# A minibinder for a BrnT family toxin from Methylocystaceae

Target sequence: MDFEWDEAKRRANIRKHGVDFFDAAAIFENDIFELADDRDDYGEERWVAIGHVDGTVYRVVYTMRFDVIRIISAQRANRRDRERYYQEILSRRD

Starting binder: LIAILAAIVAILKAIILIYDRLAESTKSPKDKKRYRAKQQKYFKKWLKVYGLKVDAEAIAAGRSPSSASGERRRIRKQ

In silico complex, binder last:
Amino acid sequence: MDFEWDEAKRRANIRKHGVDFFDAAAIFENDIFELADDRDDYGEERWVAIGHVDGTVYRVVYTMRFDVIRIISAQRANRRDRERYYQEILSRRD
Amino acid sequence: LIAILAAIVAILKAIILIYDRLAESTKSPKDKKRYRAKQQKYFKKWLKVYGLKVDAEAIAAGRSPSSASGERRRIRKQ
């Protein structure tokens, strides 16, 4: 899995949310719960992935560029998103 | 195995942070670009090893490894 981002946005995200994209990207190595973004950008859909890294649950907004994940923003998940995440992951059919 | 993987994860993270610091402190655009490229290289290695650690932890807990499941859940808002 390959990742990319705008470096200026990575720094802004650290200032705003205290989350480094380098850390948040690791959620994709675990089970994730995805939401489609309401917004249709021209030719590009945004997704929200909710997942965890070492017990910390993150909310990551991203787009797909072919097989590359482009991270737009990342922040710690609020309580509602964490609860949805555990509900969806624990409800796996297997 | 988990302790070894955790140690490697920590080392790779430290290398990523070192190159981040170097890229932030240099006045040379050429060197900054080079440091960011190295940072990305070690980030890719870190992700791979972190995924192995997650898999090892899942197996130790009696769960299926995430890499084997490959599952993503998607809820679309129409």

All structures and binding changes described here were predicted by a computational model, and none was measured.

## The binder's loop and strand

The first variant combined A58L and R73L, and the modelled interaction got weaker. Binder A58, in helix 2, had made no lasting contact, while the loop residue R73 had rested against target R92. The variant could not be placed reliably on the target, leaving the cause open.

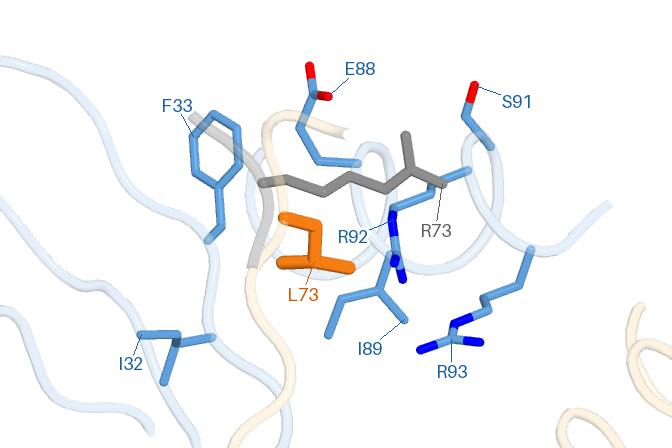
R73L near target I89, R92 and R93, with the old side chain gray, the new one orange and target residues blue. Each close-up shows one of several predicted models, with close polar atoms joined by dashes; some don't hold up in repeat predictions, and the text doesn't count them.

R72T with I75Q was predicted to diminish binding. Binder R72 had lain against target F28 and I32 and formed a salt bridge with E34. In the binder's strand, I75 had touched target F33 and E88 and paired its backbone with E34. No dependable complex emerged; losing the salt bridge or putting a polar amide beside F33 could have been responsible.

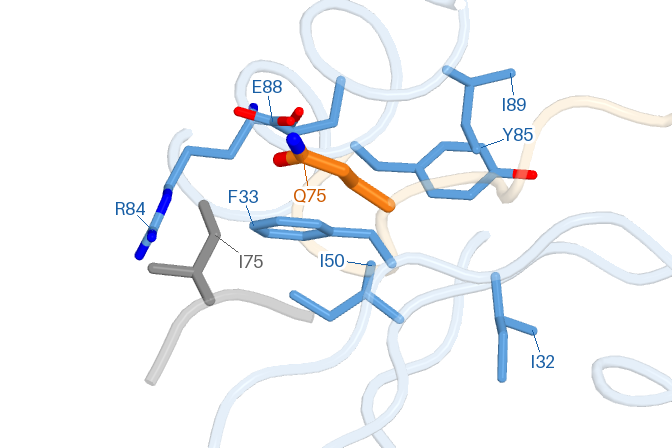
I75Q overlaid on the earlier pose, near target I32, F33 and E88.

Pairing P29K with R73L gave a predicted loss. Binder P29, in helix 2, had no regular partner on the target, and R73 had met target R92. The binding geometry became uncertain, so the contacts offered no explanation.

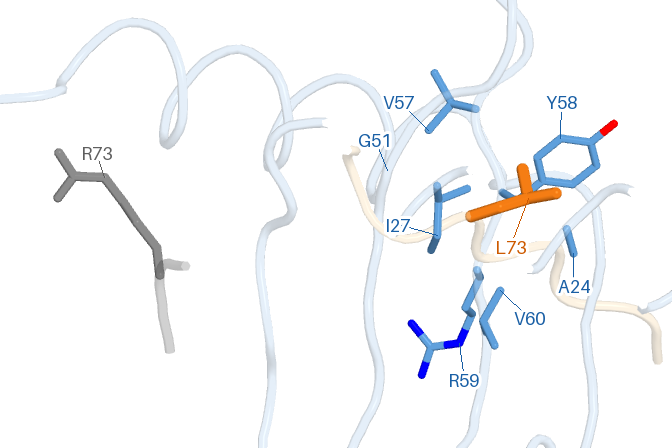
R73L overlaid on the earlier pose, with target I27, V57, Y58 and R59.

R72W and K77Y together left the modelled interaction about unchanged. The tryptophan gave up the salt bridge to target E34 and settled among M1, F28, Y62, M64 and I69. Binder K77 had only grazed target A36 and D38, whereas tyrosine reached F33 and L35 and paired its backbone with E34. New hydrophobic contact may have offset the lost charge pair. The starting sequence remained the working design.

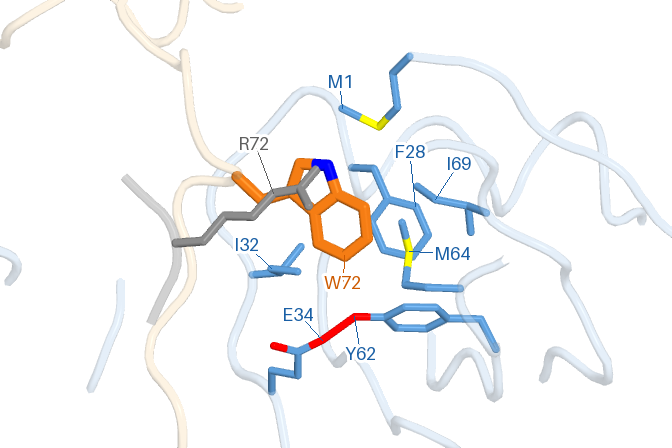
R72W near target M1, F28, Y62, M64 and I69, with the old binder overlaid on the new pose.

K45L with R73L produced a large predicted gain and became the working design. Binder position 45, in helix 2, made no consistent contact as either residue. L73 kept the contact with target R92 and added I89. Leucine plausibly suited this spot by covering nonpolar surface without bringing a positive charge to R92. However, R73L had also appeared in two weaker variants, so its effect seemed to depend on the accompanying mutation.

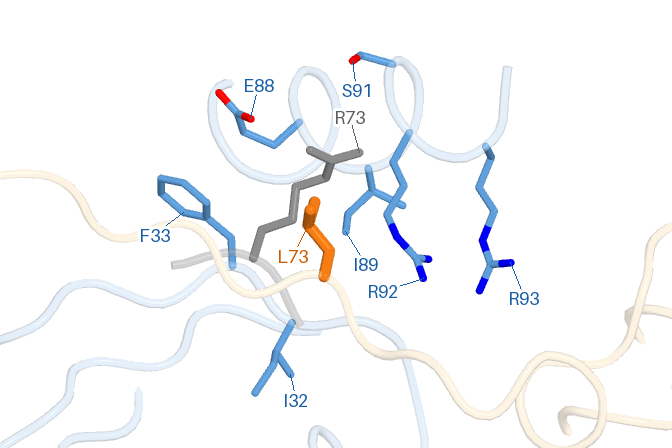
R73L beside target I89, R92 and R93.

The predicted effect of K53Y with R72A was strongly negative, and the model found no convincing arrangement of the complex. In the working design, binder R72 only skimmed target F28, N30 and D31, but K53 in helix 2 formed a salt bridge with target D54. Tyrosine cannot supply that charge, which may explain part of the loss.

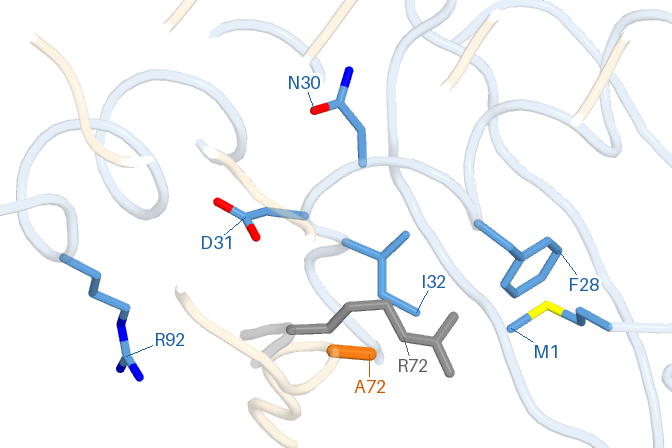
R72A near target F28, N30 and D31.

K41E with the reversion L73R weakened the modelled interaction. Binder position 41, in helix 2, stayed clear of the target either way. The restored arginine made a backbone hydrogen bond with target I32 but lacked leucine's contacts with I89 and R92. Since L45 was still present, this hinted that L73 mattered, although K41E could also have contributed.

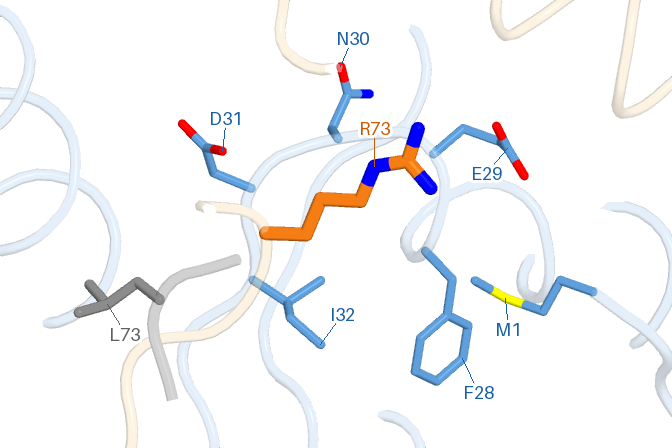
L73R near target N30, D31 and I32, with the old binder overlaid on the new pose.

## Helix 2 and the loop

F43M with S66Y was predicted to be damaging. Binder F43 had nestled among target F3, W5, F22 and A25; methionine kept the three aromatic neighbours but lost A25. In the loop, Y66 leaned against target R93, where serine had made a hydrogen bond. Elsewhere, binder Y50 gained a hydrogen bond to target N30, and binder R76 reached target E34 and Y62. These additions apparently did not make up for a poorer fit in the aromatic patch, the missing serine bond, or both.

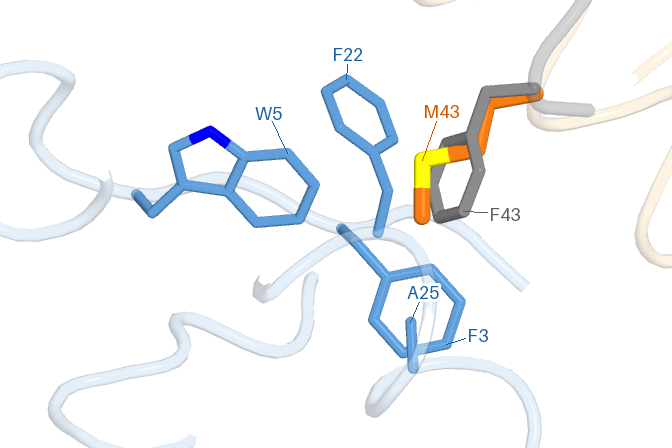
F43M among target F3, W5, F22 and A25.

Combining R72A and L73R led to a predicted loss. Binder position 72 went from glancing contacts to no persistent ones. R73 touched target R92 and formed a salt bridge with D31, but did not reach I89. Both reversions to arginine had thus lost I89 and fared worse, consistent with a need for nonpolar contact there.

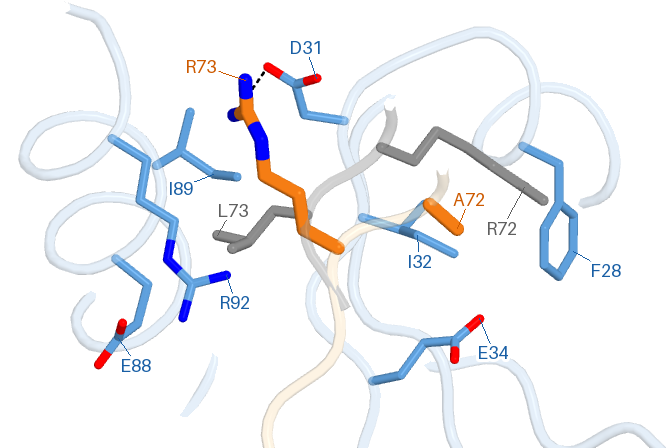
L73R and R72A near target D31, I32, I89 and R92.

W46H with A58L was predicted to boost binding, and both helix 2 mutations joined the working design. Binder W46 had rested on target A26, while the smaller histidine only brushed F22 and A26. Position 58 had no stable contact before or after. Farther away, binder R76 gained contact with target E34 and a hydrogen bond to Y62. The binder may have seated differently, but those same additions had appeared in the weaker F43M/S66Y variant, so the contacts did not fully explain the gain.

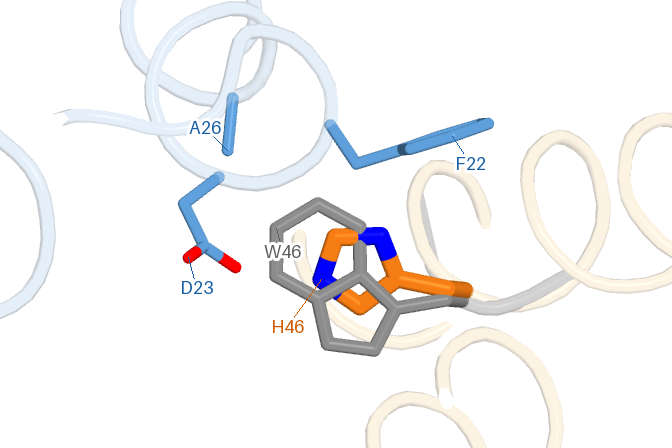
W46H beside target F22, D23 and A26.

## Strand pairing and polar contacts

With I75V and R76M, the modelled interaction got weaker. Binder I75 had paired its backbone with target I32 and E34 while contacting F33, E88, I89 and R92. Binder R76 had lain against target W47, bridged to E34 and hydrogen-bonded to Y62. Both replacements merely grazed E34. Binder E71 and L73 also lost backbone hydrogen bonds, to target R93 and D31 respectively, suggesting that the whole segment had loosened despite a new salt bridge between binder E24 and target R11.

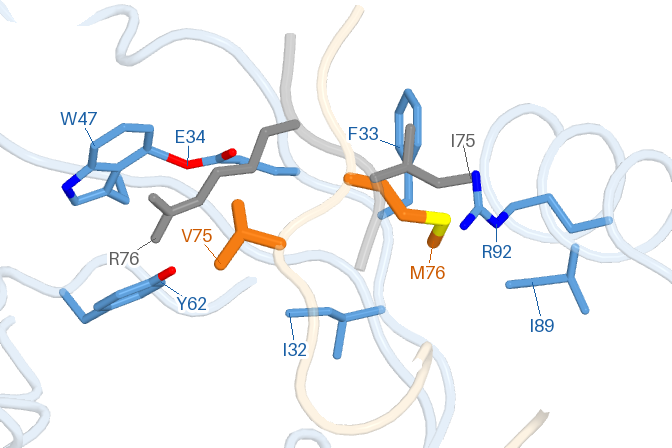
I75V and R76M near target F33, E34, W47 and Y62, with the old binder overlaid on the new pose.

K44R with L73H had a negative predicted effect. Binder K44, in helix 2, had formed a salt bridge with target D2, which arginine scarcely reached. L73 had by now contacted target D31, I89, R92 and R93; histidine retained only R92 of these, though its backbone paired with I32 and E34. Neighbouring binder residues E71 and R72 also lost hydrogen bonds. The polar ring may have fitted leucine's site poorly, but the lost salt bridge was another candidate.

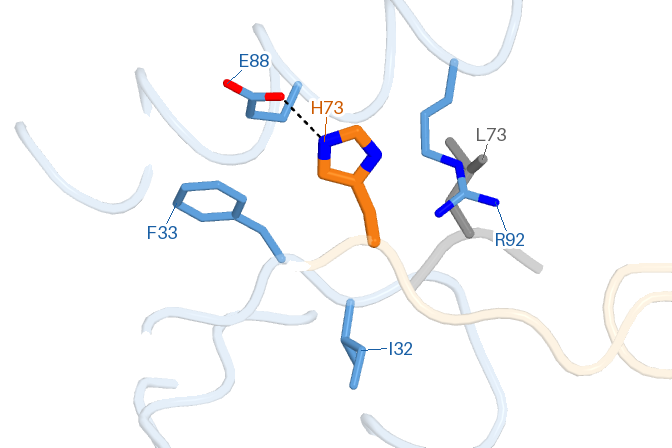
L73H near target I32, F33, E88 and R92, with the old binder overlaid on the new pose.

D20Q and L73M together were predicted to diminish binding sharply, and left the binder without a well-defined placement. Binder D20, in helix 1, had formed salt bridges with target R10 and R11, despite lying near the acidic E7. Glutamine removed that charge, while methionine replaced the branched leucine beside target I89 with a more flexible chain. Either could have mattered.

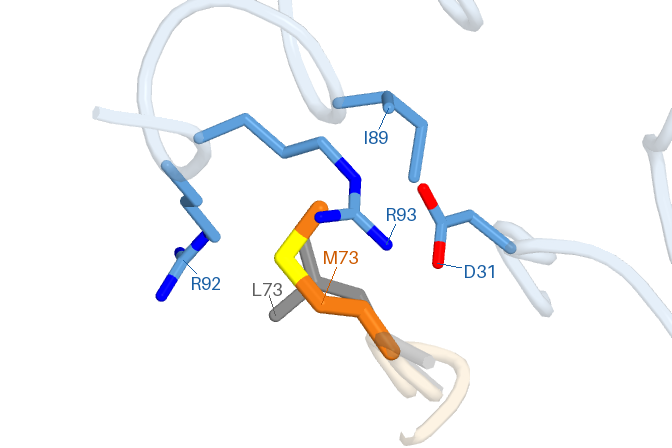
L73M near target D31, I89, R92 and R93.

A large predicted loss followed Y50K with K53R. Binder Y50 had spanned target A26, E29 and V53 and hydrogen-bonded to the backbone of D54, whose side chain paired with binder K53. No trustworthy pose remained. Because arginine preserves the charge at 53, losing the tyrosine ring seemed the likelier cause, although both variants that replaced K53 had fared much worse.

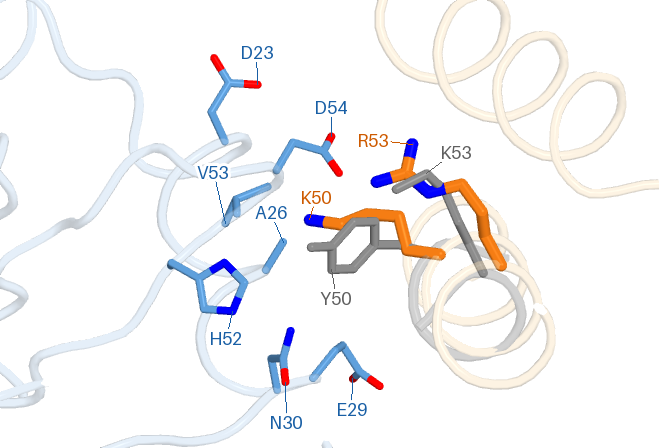
Y50K and K53R overlaid on the earlier pose, near target A26, E29, V53 and D54.

R74K with R76M was predicted to be damaging. Each binder arginine had formed a salt bridge with target E34 and a hydrogen bond with Y62. Lysine only touched E34, and methionine made slight contact with F33 and E34. Binder L73 also lost target I89 and its backbone bond to D31. Arginine's long reach and several hydrogen-bond donors probably suited this site better than either replacement.

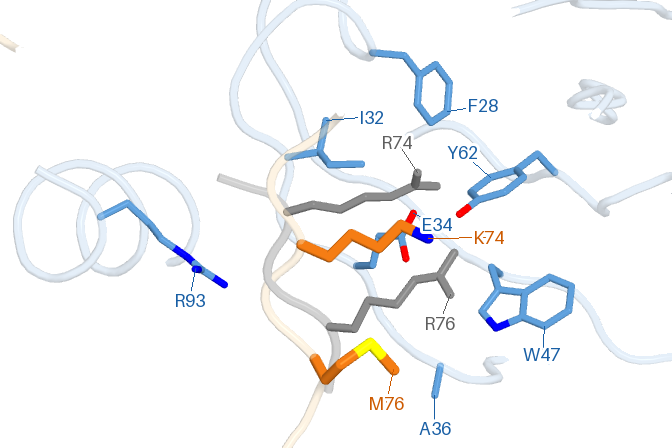
R74K and R76M near target E34, W47 and Y62.

## Helix 1 and the loop

E24Q with Q78L was predicted to be tolerated, with no clear change, and was not carried forward. Binder E24 had touched target R11 while sitting near the like-charged E7. Glutamine removed that repulsion and hydrogen-bonded to R11, but binder D20 lost its bridge to R11, and binder R36 its close contact with E7. These shifts may have cancelled. The binder's terminal residue, 78, stayed peripheral, near target A36.

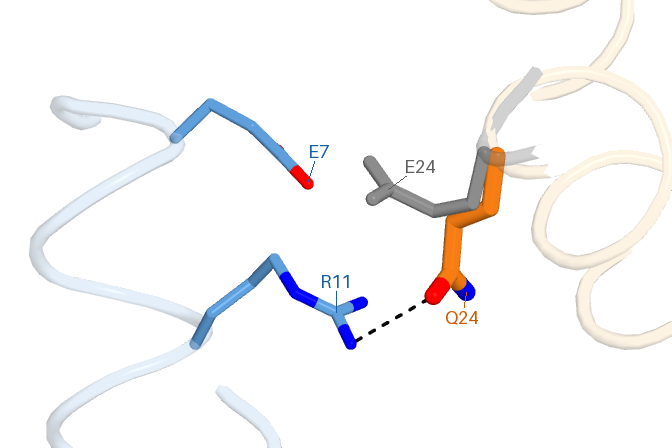
E24Q beside target E7 and R11.

E24Y and E71Q likewise made little difference to predicted binding, so the working design stood. Tyrosine lay against target R11 without a charge to oppose E7, though binder R36 again lost close contact with E7. Binder Q71 only brushed target R93, where E71 had made a backbone hydrogen bond. An acid therefore seemed dispensable at 24.

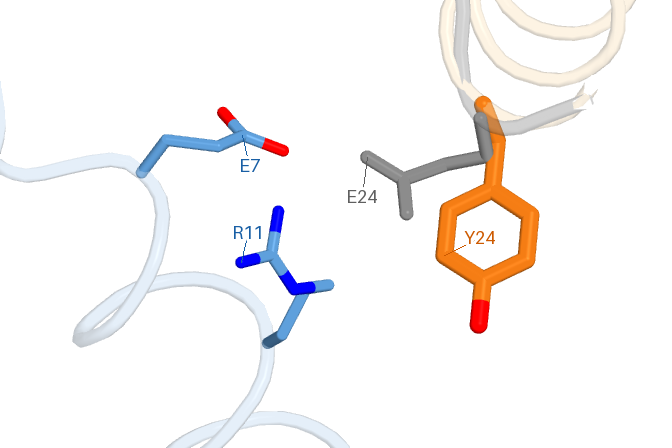
E24Y beside target E7 and R11.

E71S with L73F weakened the modelled interaction. Binder S71 paired its backbone with target I32 in place of the bond to R93. F73 kept contact with target D31, I89 and R92 and added backbone pairing with E34, but lost R93 and the hydrogen bond to D31. Binder R72 shifted from target E29 and N30 to I32. The loop appeared to have rearranged, so reaching I89 with a hydrophobic group was evidently not enough.

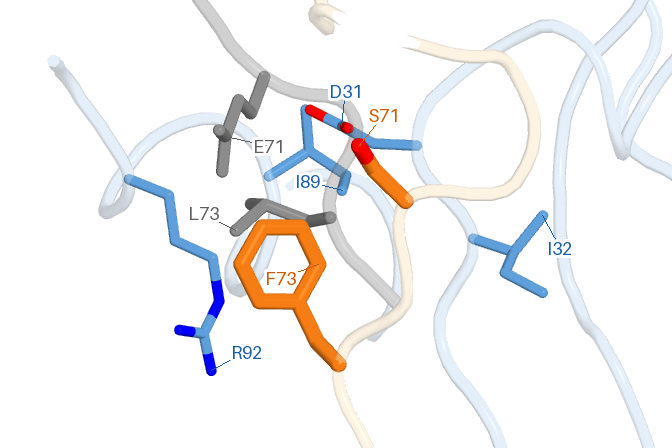
L73F and E71S near target D31, I32, I89 and R92, with the old binder overlaid on the new pose.

## The whole interface

The best design carried K45L, W46H, A58L and R73L. Its interface was confidently modelled, and its predicted binding was far stronger than that of the start.

Final binder: LIAILAAIVAILKAIILIYDRLAESTKSPKDKKRYRAKQQKYFKLHLKVYGLKVDAELIAAGRSPSSASGERLRIRKQ

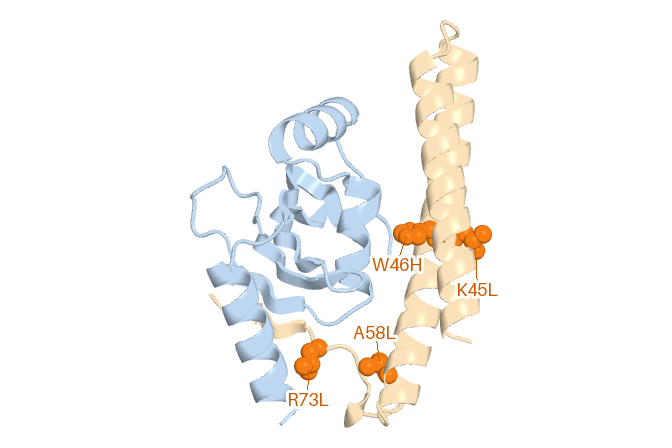
The final complex, with the target pale blue, the binder pale orange and the mutated side chains as orange spheres.

Every variant changed two residues, so preferences at single positions remain inferences. On the helical side, the predictions favor an aromatic ring at binder 43 for target F3, W5 and F22, and tyrosine at 50 across target A26, E29 and V53. Around them, they favor complementary charges: binder D20 for target R10 and R11, K44 for D2, and K53 for D54.

Along the loop and strand, they favor backbone pairing with target I32, E34 and A36, supported by leucine at binder 73 and isoleucine at 75, both against target I89 and R92. Arginines at binder 74 and 76 suit target E34 and Y62. Binder positions 24 and 78 appear permissive.

The predictions argue against removing those charge pairs or aromatic rings, shortening I75 or making it polar, and replacing L73 with a charged, polar, more flexible or bulkier residue. Above all, they favor keeping the loop and strand seated as a unit, since extra contacts did not reliably bring a predicted gain.